Biochemist: The target is a DnaK suppressor protein-like N-terminal domain-containing protein from an unclassified Bacteriovorax, possibly just one domain of it: MDKLKDLIEQRQKLEERIKQLENELKKPLTNDSEENAVEEDNREVLYSLYQVEKENLARVDADINETK

The starting antibody Fv is: VH: QVQLPESGPRLVKPSETLSLTCSVSGESSISGGNMFTWIRQHPGKGLEWIGNIFPRGRTRYSPSLKTRLTISIDTSKNQFYLRLNSATAADTAVYYCARYEVVQITDGGLFPVIDVWGQGTTVTVSS VL: DIVMTQSPLSLPVTPGEPASISCRSSQSLASSRGKRFLDWYLQKPGQSPQLLIYLGNYQLSGVPDRFSGSGSGTYFTLKISRVEAEDVGVYYCMQYHQTPKTFGQGTKVEIK

A model of the two together, with the target as the first chain:
């Protein structure tokens, strides 16, 4: 019972984080070459985190189905 | 709690290779989408950024060290490494590994910031 | 390389009083998107550095409200509204507007 509630809360937080990451990854790069290097570095980190959070969401969904 | 213990030889002879390991432990893993960095602190001179390693293994190095520097990762061991060839006395420092975490800023957006530092390991380059 | 210059280098304080540390960069740290690529760190005695302020003025979660950052362009300030004994240590600014990331030389804050 408390386990299912915790999983649902985790799922909600993951969805919010994934949406935030998608919004950041949609932003175009700037025209300034030095800012582009910083932005590209940050974008690489955000994309990798996005991939991880999508995997976490799938695992949480599987766990929810097993707990029901 | 994430922990980032650094390890490696405390004494390195000039011209030899300085090699350090950062072990990632606790709630985090290297495949968890984090960027990691090496930073060193010289006696009486302060902090110097060495380089970053990105979640998939790409690196960015300080230009002054680039020709001697290799940072690498082993995700299966949850470790990343620093190799600095041709050591000199100028490489004597406390070496830190650190983790970036992505934070949300209040007016929107997400940014990587350094949120966890290892305890540091002292390396002396001396004959 | 962007040179970061801190002032003062040594700052004796009395608990309960305000403190202010400045950091000046040799080039602007502003982005075209309105961000300021500067962080403030505290290294307490015998400890590793810890982040206080990022992007010029954002406070990391868990950092006391008495710490605030301000500034833009080439001049940045860290303020402590009322210094506590636990605030002693060396404060560093760091820029990451361009590679290599560079630090100021540090400001040692100590109880007088």
């Amino acid at each position: 019972m408390d386990k299912l509630k915790d999983l649902i809360e985790q799922r909600q937080k993951l969805e919010e984080r994934i949406k935030q990451l998608e919004n950041e990854l949609k932003k175009p790069l700037t025209n300034d070459s030095e800012e582009n290097a910083v932005e590209e570095d940050n974008r690489e980190v955000l994309y990798s985190l996005y991939q991880v959070e999508k995997e976490n969401l799938a695992r949480v969904d599987a766990d929810i189905n097993e707990t029901k | 709690q994430v922990q980032l213990p650094e390890s490696g030889p405390r004494l390195v002879k000039p011209s030899e290779t300085l090699s350090l390991t950062c072990s990632v432990s606790g709630e985090s893993s290297i495949s968890g989408g984090n960027m990691f960095t090496w930073i060193r602190q010289h006696p009486g001179k302060g902090l110097e950024w060495i380089g970053n390693i990105f979640p998939r293994g790409r690196t960015r190095y300080s230009p002054s060290l680039k020709t001697r520097l290799t940072i690498s990762i082993d995700t299966s061991k949850n470790q990343f490494y620093l190799r600095l060839n041709s050591a000199t006395a100028a490489d004597t420092a406390v070496y830190y590994c650190a983790r970036y975490e992505v934070v949300q800023i209040t007016d929107g957006g997400l940014f990587p910031v350094i949120d966890v530092w290892g305890q540091g390991t002292t390396v002396t380059v001396s004959s | 390389d962007i040179v970061m210059t801190q002032s003062p280098l040594s700052l004796p304080v009395t608990p309960g009083e305000p403190a202010s540390i400045s950091c000046r960069s040799s080039q602007s740290l502003a982005s075209s998107r309105g961000k300021r690529f500067l962080d403030w760190y505290l290294q307490k005695p015998g400890q590793s550095p810890q982040l206080l302020i990022y992007l010029g003025n954002y406070q990391l979660s868990g950092v006391p409200d008495r710490f605030s950052g301000s500034g833009s362009g080439t001049y940045f300030t860290l303020k402590i509204s009322r210094v506590e004994a636990e605030d002693v240590g060396v404060y560093y600014c760091m820029q990451y507007h361009q590679t290599p990331k560079t630090f100021g030389q540090g400001t040692k804050v100590e109880i007088k």

How does it sit?

Structural biologist: Every structure and binding outcome here is computed, with nothing measured. Numbering runs sequentially along each chain, and residues without a VH or VL label are the target's.

The site is mostly helical. VH F54 lies against D41, E44 and V45, while VH R58 and VH R60 form salt bridges with that acidic patch. CDR-H3 covers Q20, L21, E24, N42, V45, L46 and L49. CDR-L1 meets E35, V38, E39 and the target's loop around P28.

Biochemist: What does VH G33I + VH L110T do?

Structural biologist: Predicted binding is about the same. The CDR-H1 isoleucine reaches L49, which glycine only grazes. In CDR-H3, threonine adds a hydrogen bond to E24 but gives up leucine's packing on Q20 and E24, and VH Q104 loses its bond to Q20. Gains and losses may cancel.

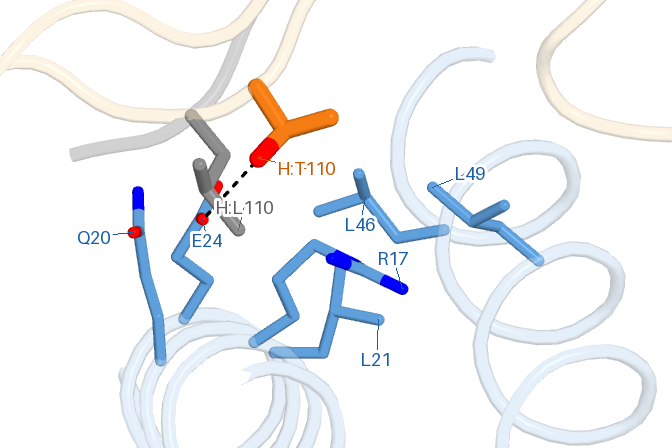
VH L110T near Q20, L21, E24 and L46, with the old side chain gray, the new one orange and target residues blue. Only one of the repeated predictions is pictured each time, with dashes for its possible hydrogen bonds; the text counts only contacts that most of the models share.

Biochemist: And VL A30S, in CDR-L1?

Structural biologist: No real change is expected. Both small side chains only brush E35, so the hydroxyl finds little to do.

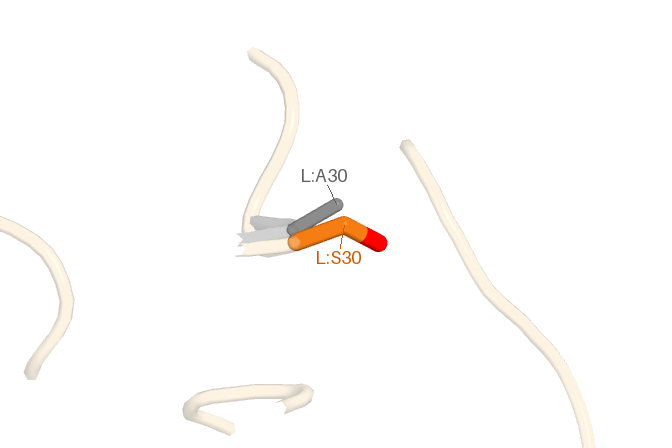
VL A30S, with no target residue close enough to draw.

Biochemist: What about VL S32H, in the same loop?

Structural biologist: It should bind much like the starting design. Histidine trades serine's side-chain hydrogen bond to E35 for packing on T30, D32 and E35, keeping the backbone bond.

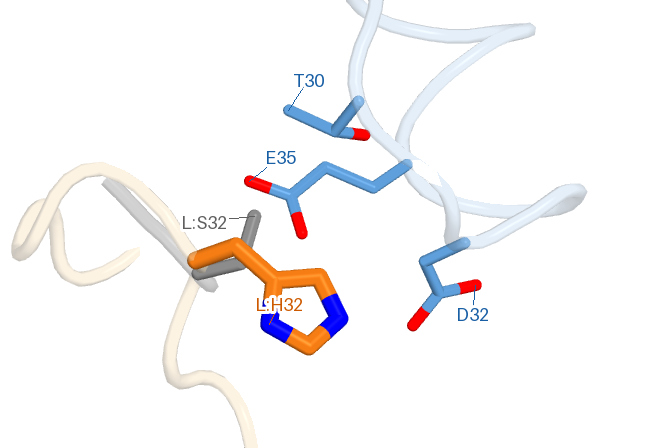
VL S32H beside target T30, D32 and E35.

Biochemist: And VL S32D?

Structural biologist: Again the prediction is level. Aspartate puts a like charge near E35, but touches T30 and retains the backbone bond. That bond, shared by all three residues, may matter more than the side chain.

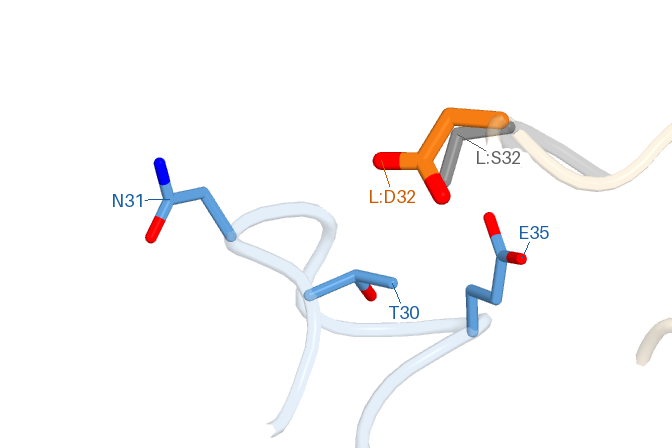
VL S32D beside target T30, N31 and E35.

Biochemist: How does VH P112N fare in CDR-H3?

Structural biologist: Expected binding is essentially unchanged. Proline packs against N42 and V45; asparagine keeps V45 and hydrogen-bonds to N42 through backbone and side chain. Those bonds may only repay the cost of displacing water.

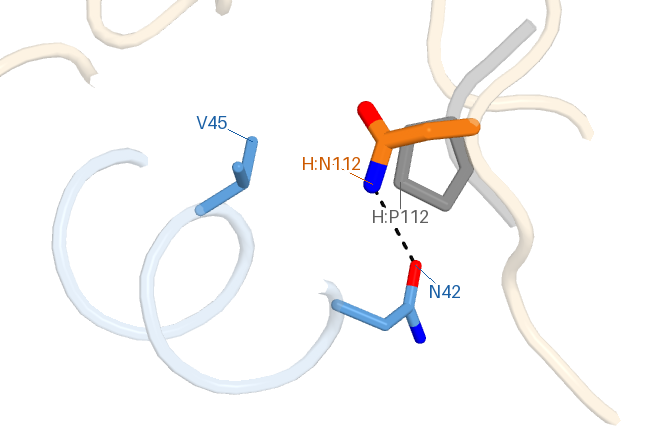
VH P112N with N42 and V45.

Biochemist: What happens with VL H97R, in CDR-L3?

Structural biologist: This variant is expected to be a stronger binder and becomes the current lead. Histidine hardly reaches E34 or V38, whereas the long, positive arginine forms salt bridges with D32 and E34. VL Q98 also settles against E34. Pairing with those acids probably explains the gain.

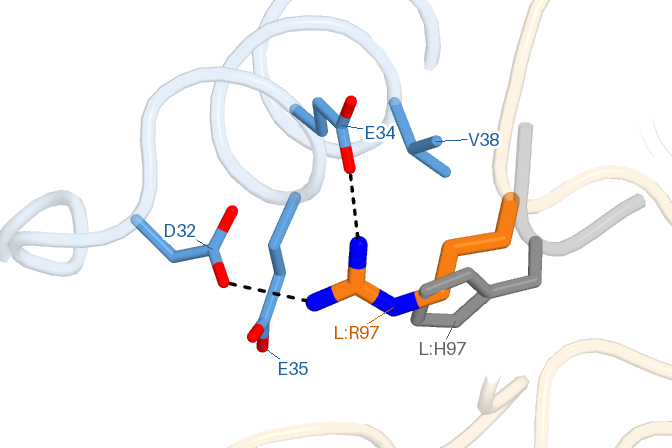
VL H97R with target D32, E34, E35 and V38.

Biochemist: On that lead, what does VH F54V do in CDR-H2?

Structural biologist: It is predicted to bind about equally well. Valine keeps D41 and E44 but falls short of V45. Neighbors seem to compensate: VH M35 and VH N52 engage D41, and VH R56 takes over the E44 salt bridge from VH R58.

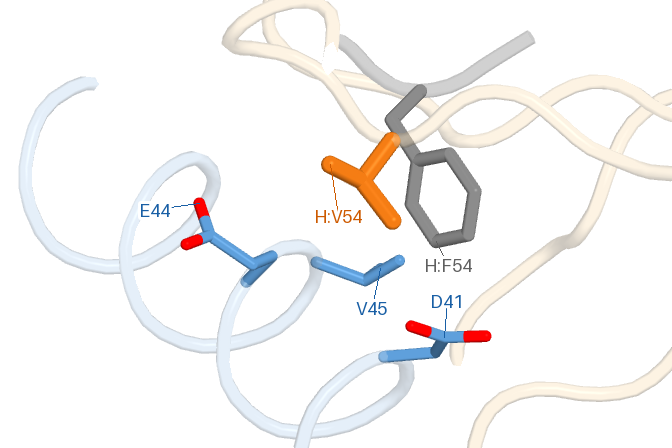
VH F54V with D41, E44 and V45.

Biochemist: How about VH L110Y + VL S31N?

Structural biologist: The pair is expected to be a weaker binder. Tyrosine adds a hydrogen bond to Q20 and contact with L46, but loses leucine's backbone bond to E24. In CDR-L1, asparagine merely rests against E35, where serine makes a hydrogen bond. Either loss could matter.

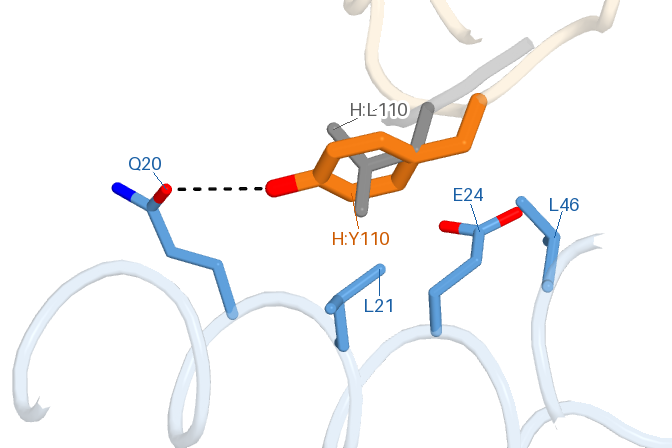
VH L110Y with Q20, L21, E24 and L46.

Biochemist: And VH G33S + VH F54Y?

Structural biologist: A much weaker binder is expected. Serine touches L49 and V52, while tyrosine gains a hydrogen bond to D41 and loses V45. Hydroxyls may be costly beside this partly hydrophobic surface, but the contacts don't explain so large a drop or single out one substitution.

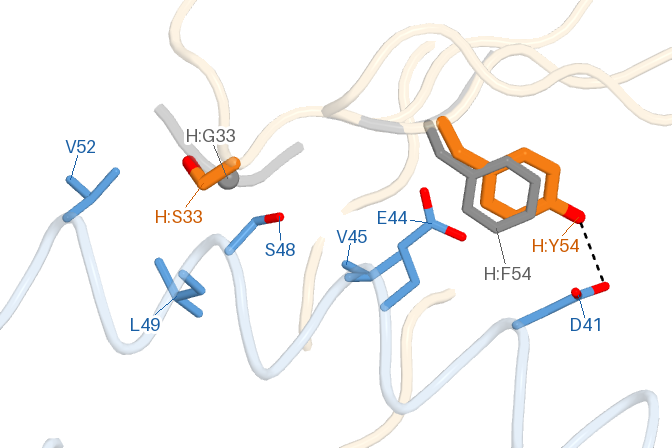
VH F54Y + VH G33S with D41, E44, V45, S48, L49 and V52.

Biochemist: What about VH F54V + VH G109R?

Structural biologist: That is expected to be a weaker binder too. Valine behaves as it does alone, where it is neutral, which points to the CDR-H3 arginine. Glycine only skims E24; arginine packs against it but brings positive charge close to K27, and VH Q104 loses its bond to Q20. Repulsion or a disturbed loop could be responsible.

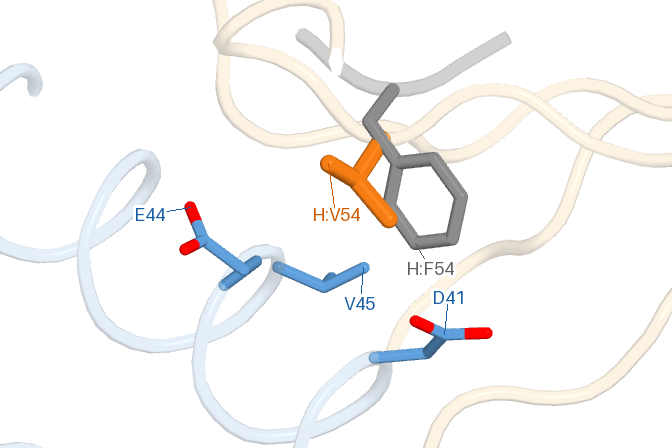
VH F54V with D41, E44 and V45.

Biochemist: What comes of VH S31V + VH F54H?

Structural biologist: We expect a weaker binder. In CDR-H1, serine's faint contact with V52 disappears with valine. Histidine hydrogen-bonds to the D41 backbone but leaves V45, and VL R97 and VL Q98 lose their polar links to E34. Those losses may contribute, though neither substitution is isolated.

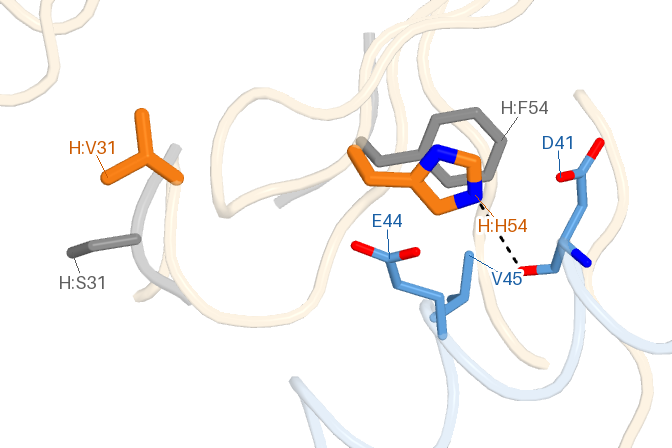
VH F54H + VH S31V, with D41, E44 and V45.

Biochemist: And VH F54L + VL F37W?

Structural biologist: Together they are expected to give a stronger binder, which becomes the current lead, retaining VL H97R. Leucine holds D41 and E44 while releasing V45, and both VH P55 and VH R56 gain contact with E44. In CDR-L1, tryptophan's larger ring extends phenylalanine's coverage of E35 and V38 to E39. Better surface fit is plausible, but the credit belongs to the pair.

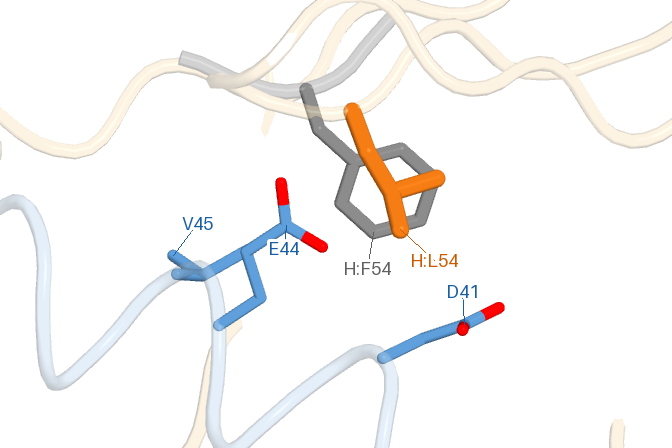
VH F54L with D41, E44 and V45.

Biochemist: From there, what does VL K35Y + VL Y96S do?

Structural biologist: It is expected to be a weaker binder than the current lead. The CDR-L1 lysine has no steady contact, and its replacement only grazes E35 and E39. In CDR-L3, either residue just brushes V38. However, VL S32 loses both bonds to E35 and VL R33 nears the like-charged R43, suggesting an indirect effect on CDR-L1.

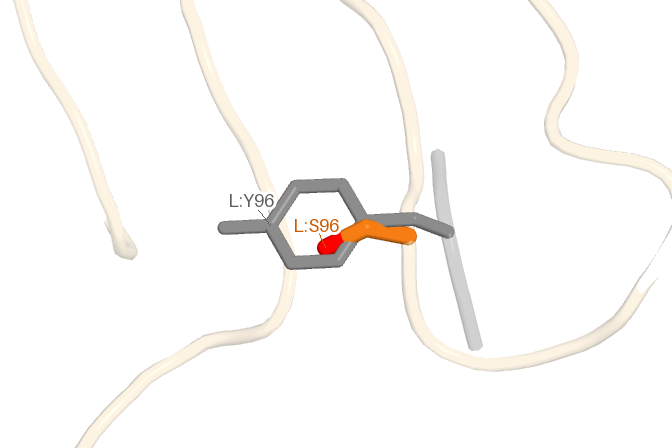
VL Y96S, with no target residue near enough to show.

Biochemist: What about VL K35Y alone?

Structural biologist: This is also expected to be a weaker binder. Neither residue touches the target steadily, though VH R56 loses its backbone bond to E44. Lysine might supply longer-range attraction to the acidic surface, but local contacts offer no explanation.

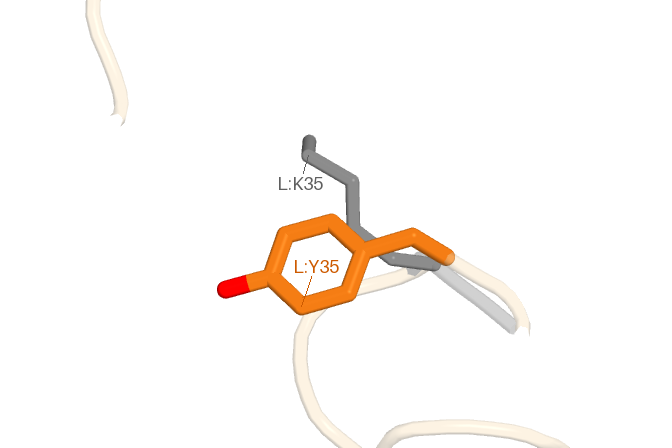
VL K35Y, with no target residue within drawing distance.

Biochemist: And VL S31N alone?

Structural biologist: Here the expectation is a much weaker binder. In this lead serine scarcely meets E35, and asparagine actually gains a hydrogen bond to it. Across the interface, VH P55 loses its packing on E44 and VH R56 its backbone bond, which hardly accounts for such a drop. The substitution may also have hurt the earlier pair with VH L110Y.

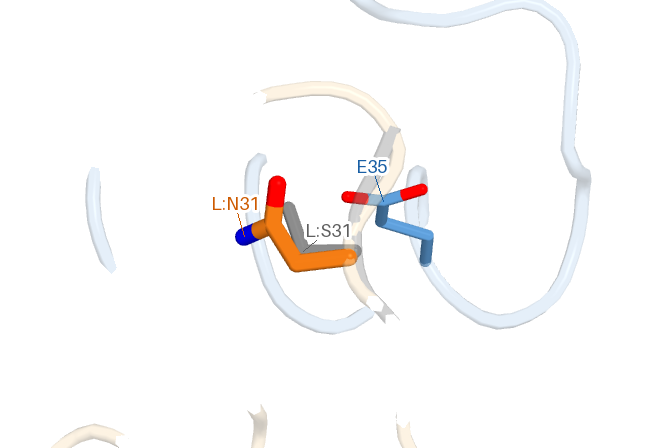
VL S31N beside E35.

Biochemist: How does VL R33N fare in CDR-L1?

Structural biologist: It is expected to be a weaker binder. Arginine spans a hydrogen bond to the P28 backbone and a salt bridge to E39. The shorter, neutral asparagine makes neither, which is the likely cause.

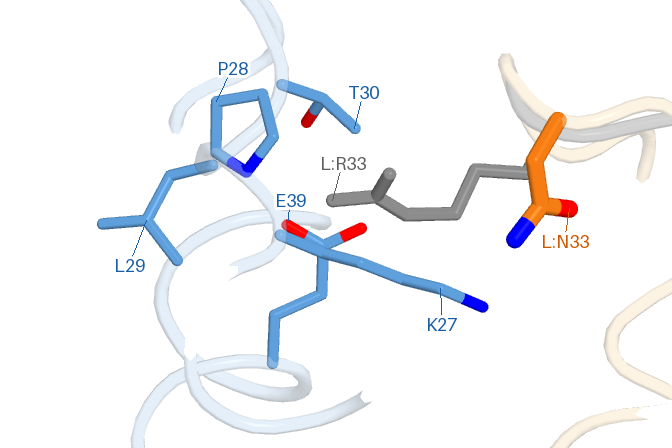
VL R33N with K27, P28, L29, T30 and E39.

Biochemist: And VH S28G + VL R33N?

Structural biologist: Again we expect a weaker binder. The CDR-H1 position has no steady target contact as serine or glycine. Asparagine only grazes T30 and E39, so the missing arginine links probably still dominate.

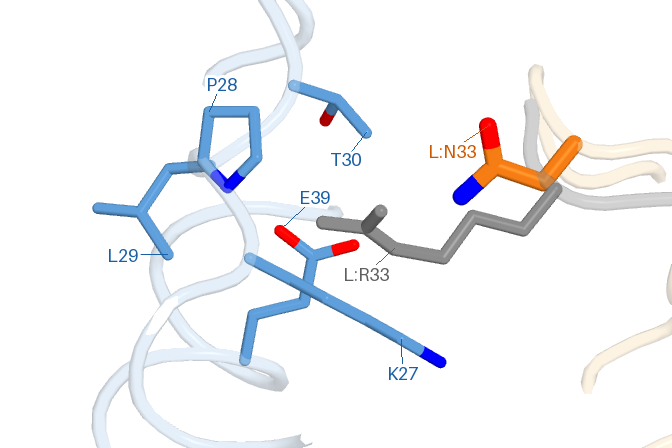
VL R33N near K27, P28, L29, T30 and E39.

Biochemist: What does VH R56S do in CDR-H2?

Structural biologist: Predicted binding stays about level, so the current lead stands. Serine keeps the backbone bond to E44 and replaces arginine's packing with a side-chain hydrogen bond, while VH G33 gains a backbone bond to S48. The charge here seems dispensable.

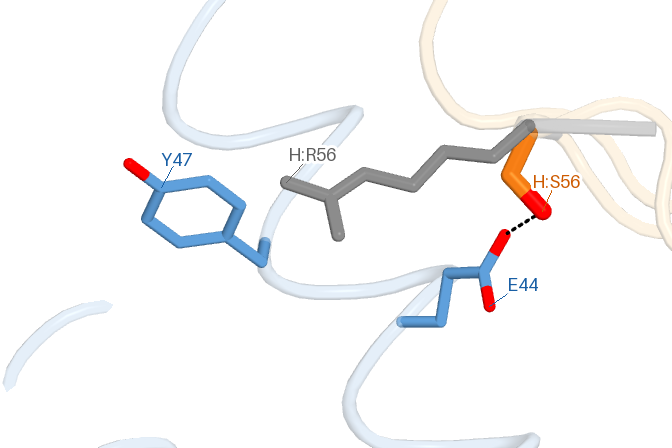
VH R56S with E44 and Y47.

Biochemist: Which design comes out best overall?

Structural biologist: The one carrying VH F54L + VL F37W + VL H97R. It is expected to be a stronger binder than the start, and its interface is modelled with confidence: VH: QVQLPESGPRLVKPSETLSLTCSVSGESSISGGNMFTWIRQHPGKGLEWIGNILPRGRTRYSPSLKTRLTISIDTSKNQFYLRLNSATAADTAVYYCARYEVVQITDGGLFPVIDVWGQGTTVTVSS VL: DIVMTQSPLSLPVTPGEPASISCRSSQSLASSRGKRWLDWYLQKPGQSPQLLIYLGNYQLSGVPDRFSGSGSGTYFTLKISRVEAEDVGVYYCMQYRQTPKTFGQGTKVEIK

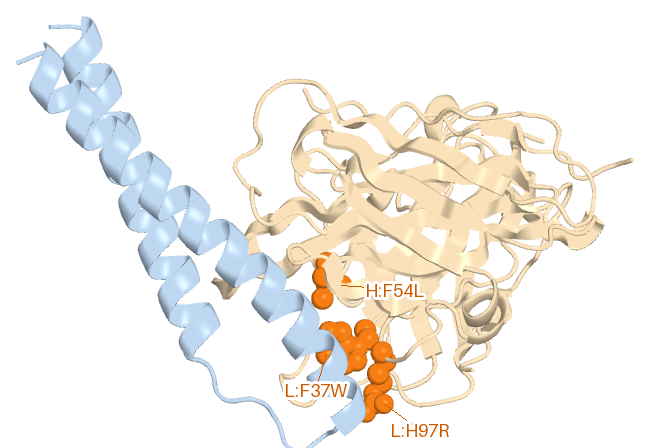
The whole final complex, target pale blue and binder pale orange, with side chains that differ from the start as orange spheres.

Biochemist: So what does this target want from a binder?

Structural biologist: The predictions favor long, positive side chains that reach its acids: VL R97 for D32 and E34, and VL R33 for E39 and the P28 backbone. VH R60 also pairs with D41, though it is never varied.

They favor nonpolar coverage of the helices, with VH L54 against D41 and E44 together with VL W37 over E35, V38 and E39. VH M35, VH P55, VH V102 and VH L110 cover the hydrophobic V45, L46, L49 and L21. VL S32, VH R56 and VH P112 tolerate the replacements tried, each of which makes a backbone hydrogen bond to the target.

They disfavor losing VL R33, introducing VL S31N or VL K35Y, and probably placing arginine at VH 109, near K27. Polar rings at VH 54 are suspect, although they appear only in pairs. An extra hydrogen bond is no guarantee of better predicted binding.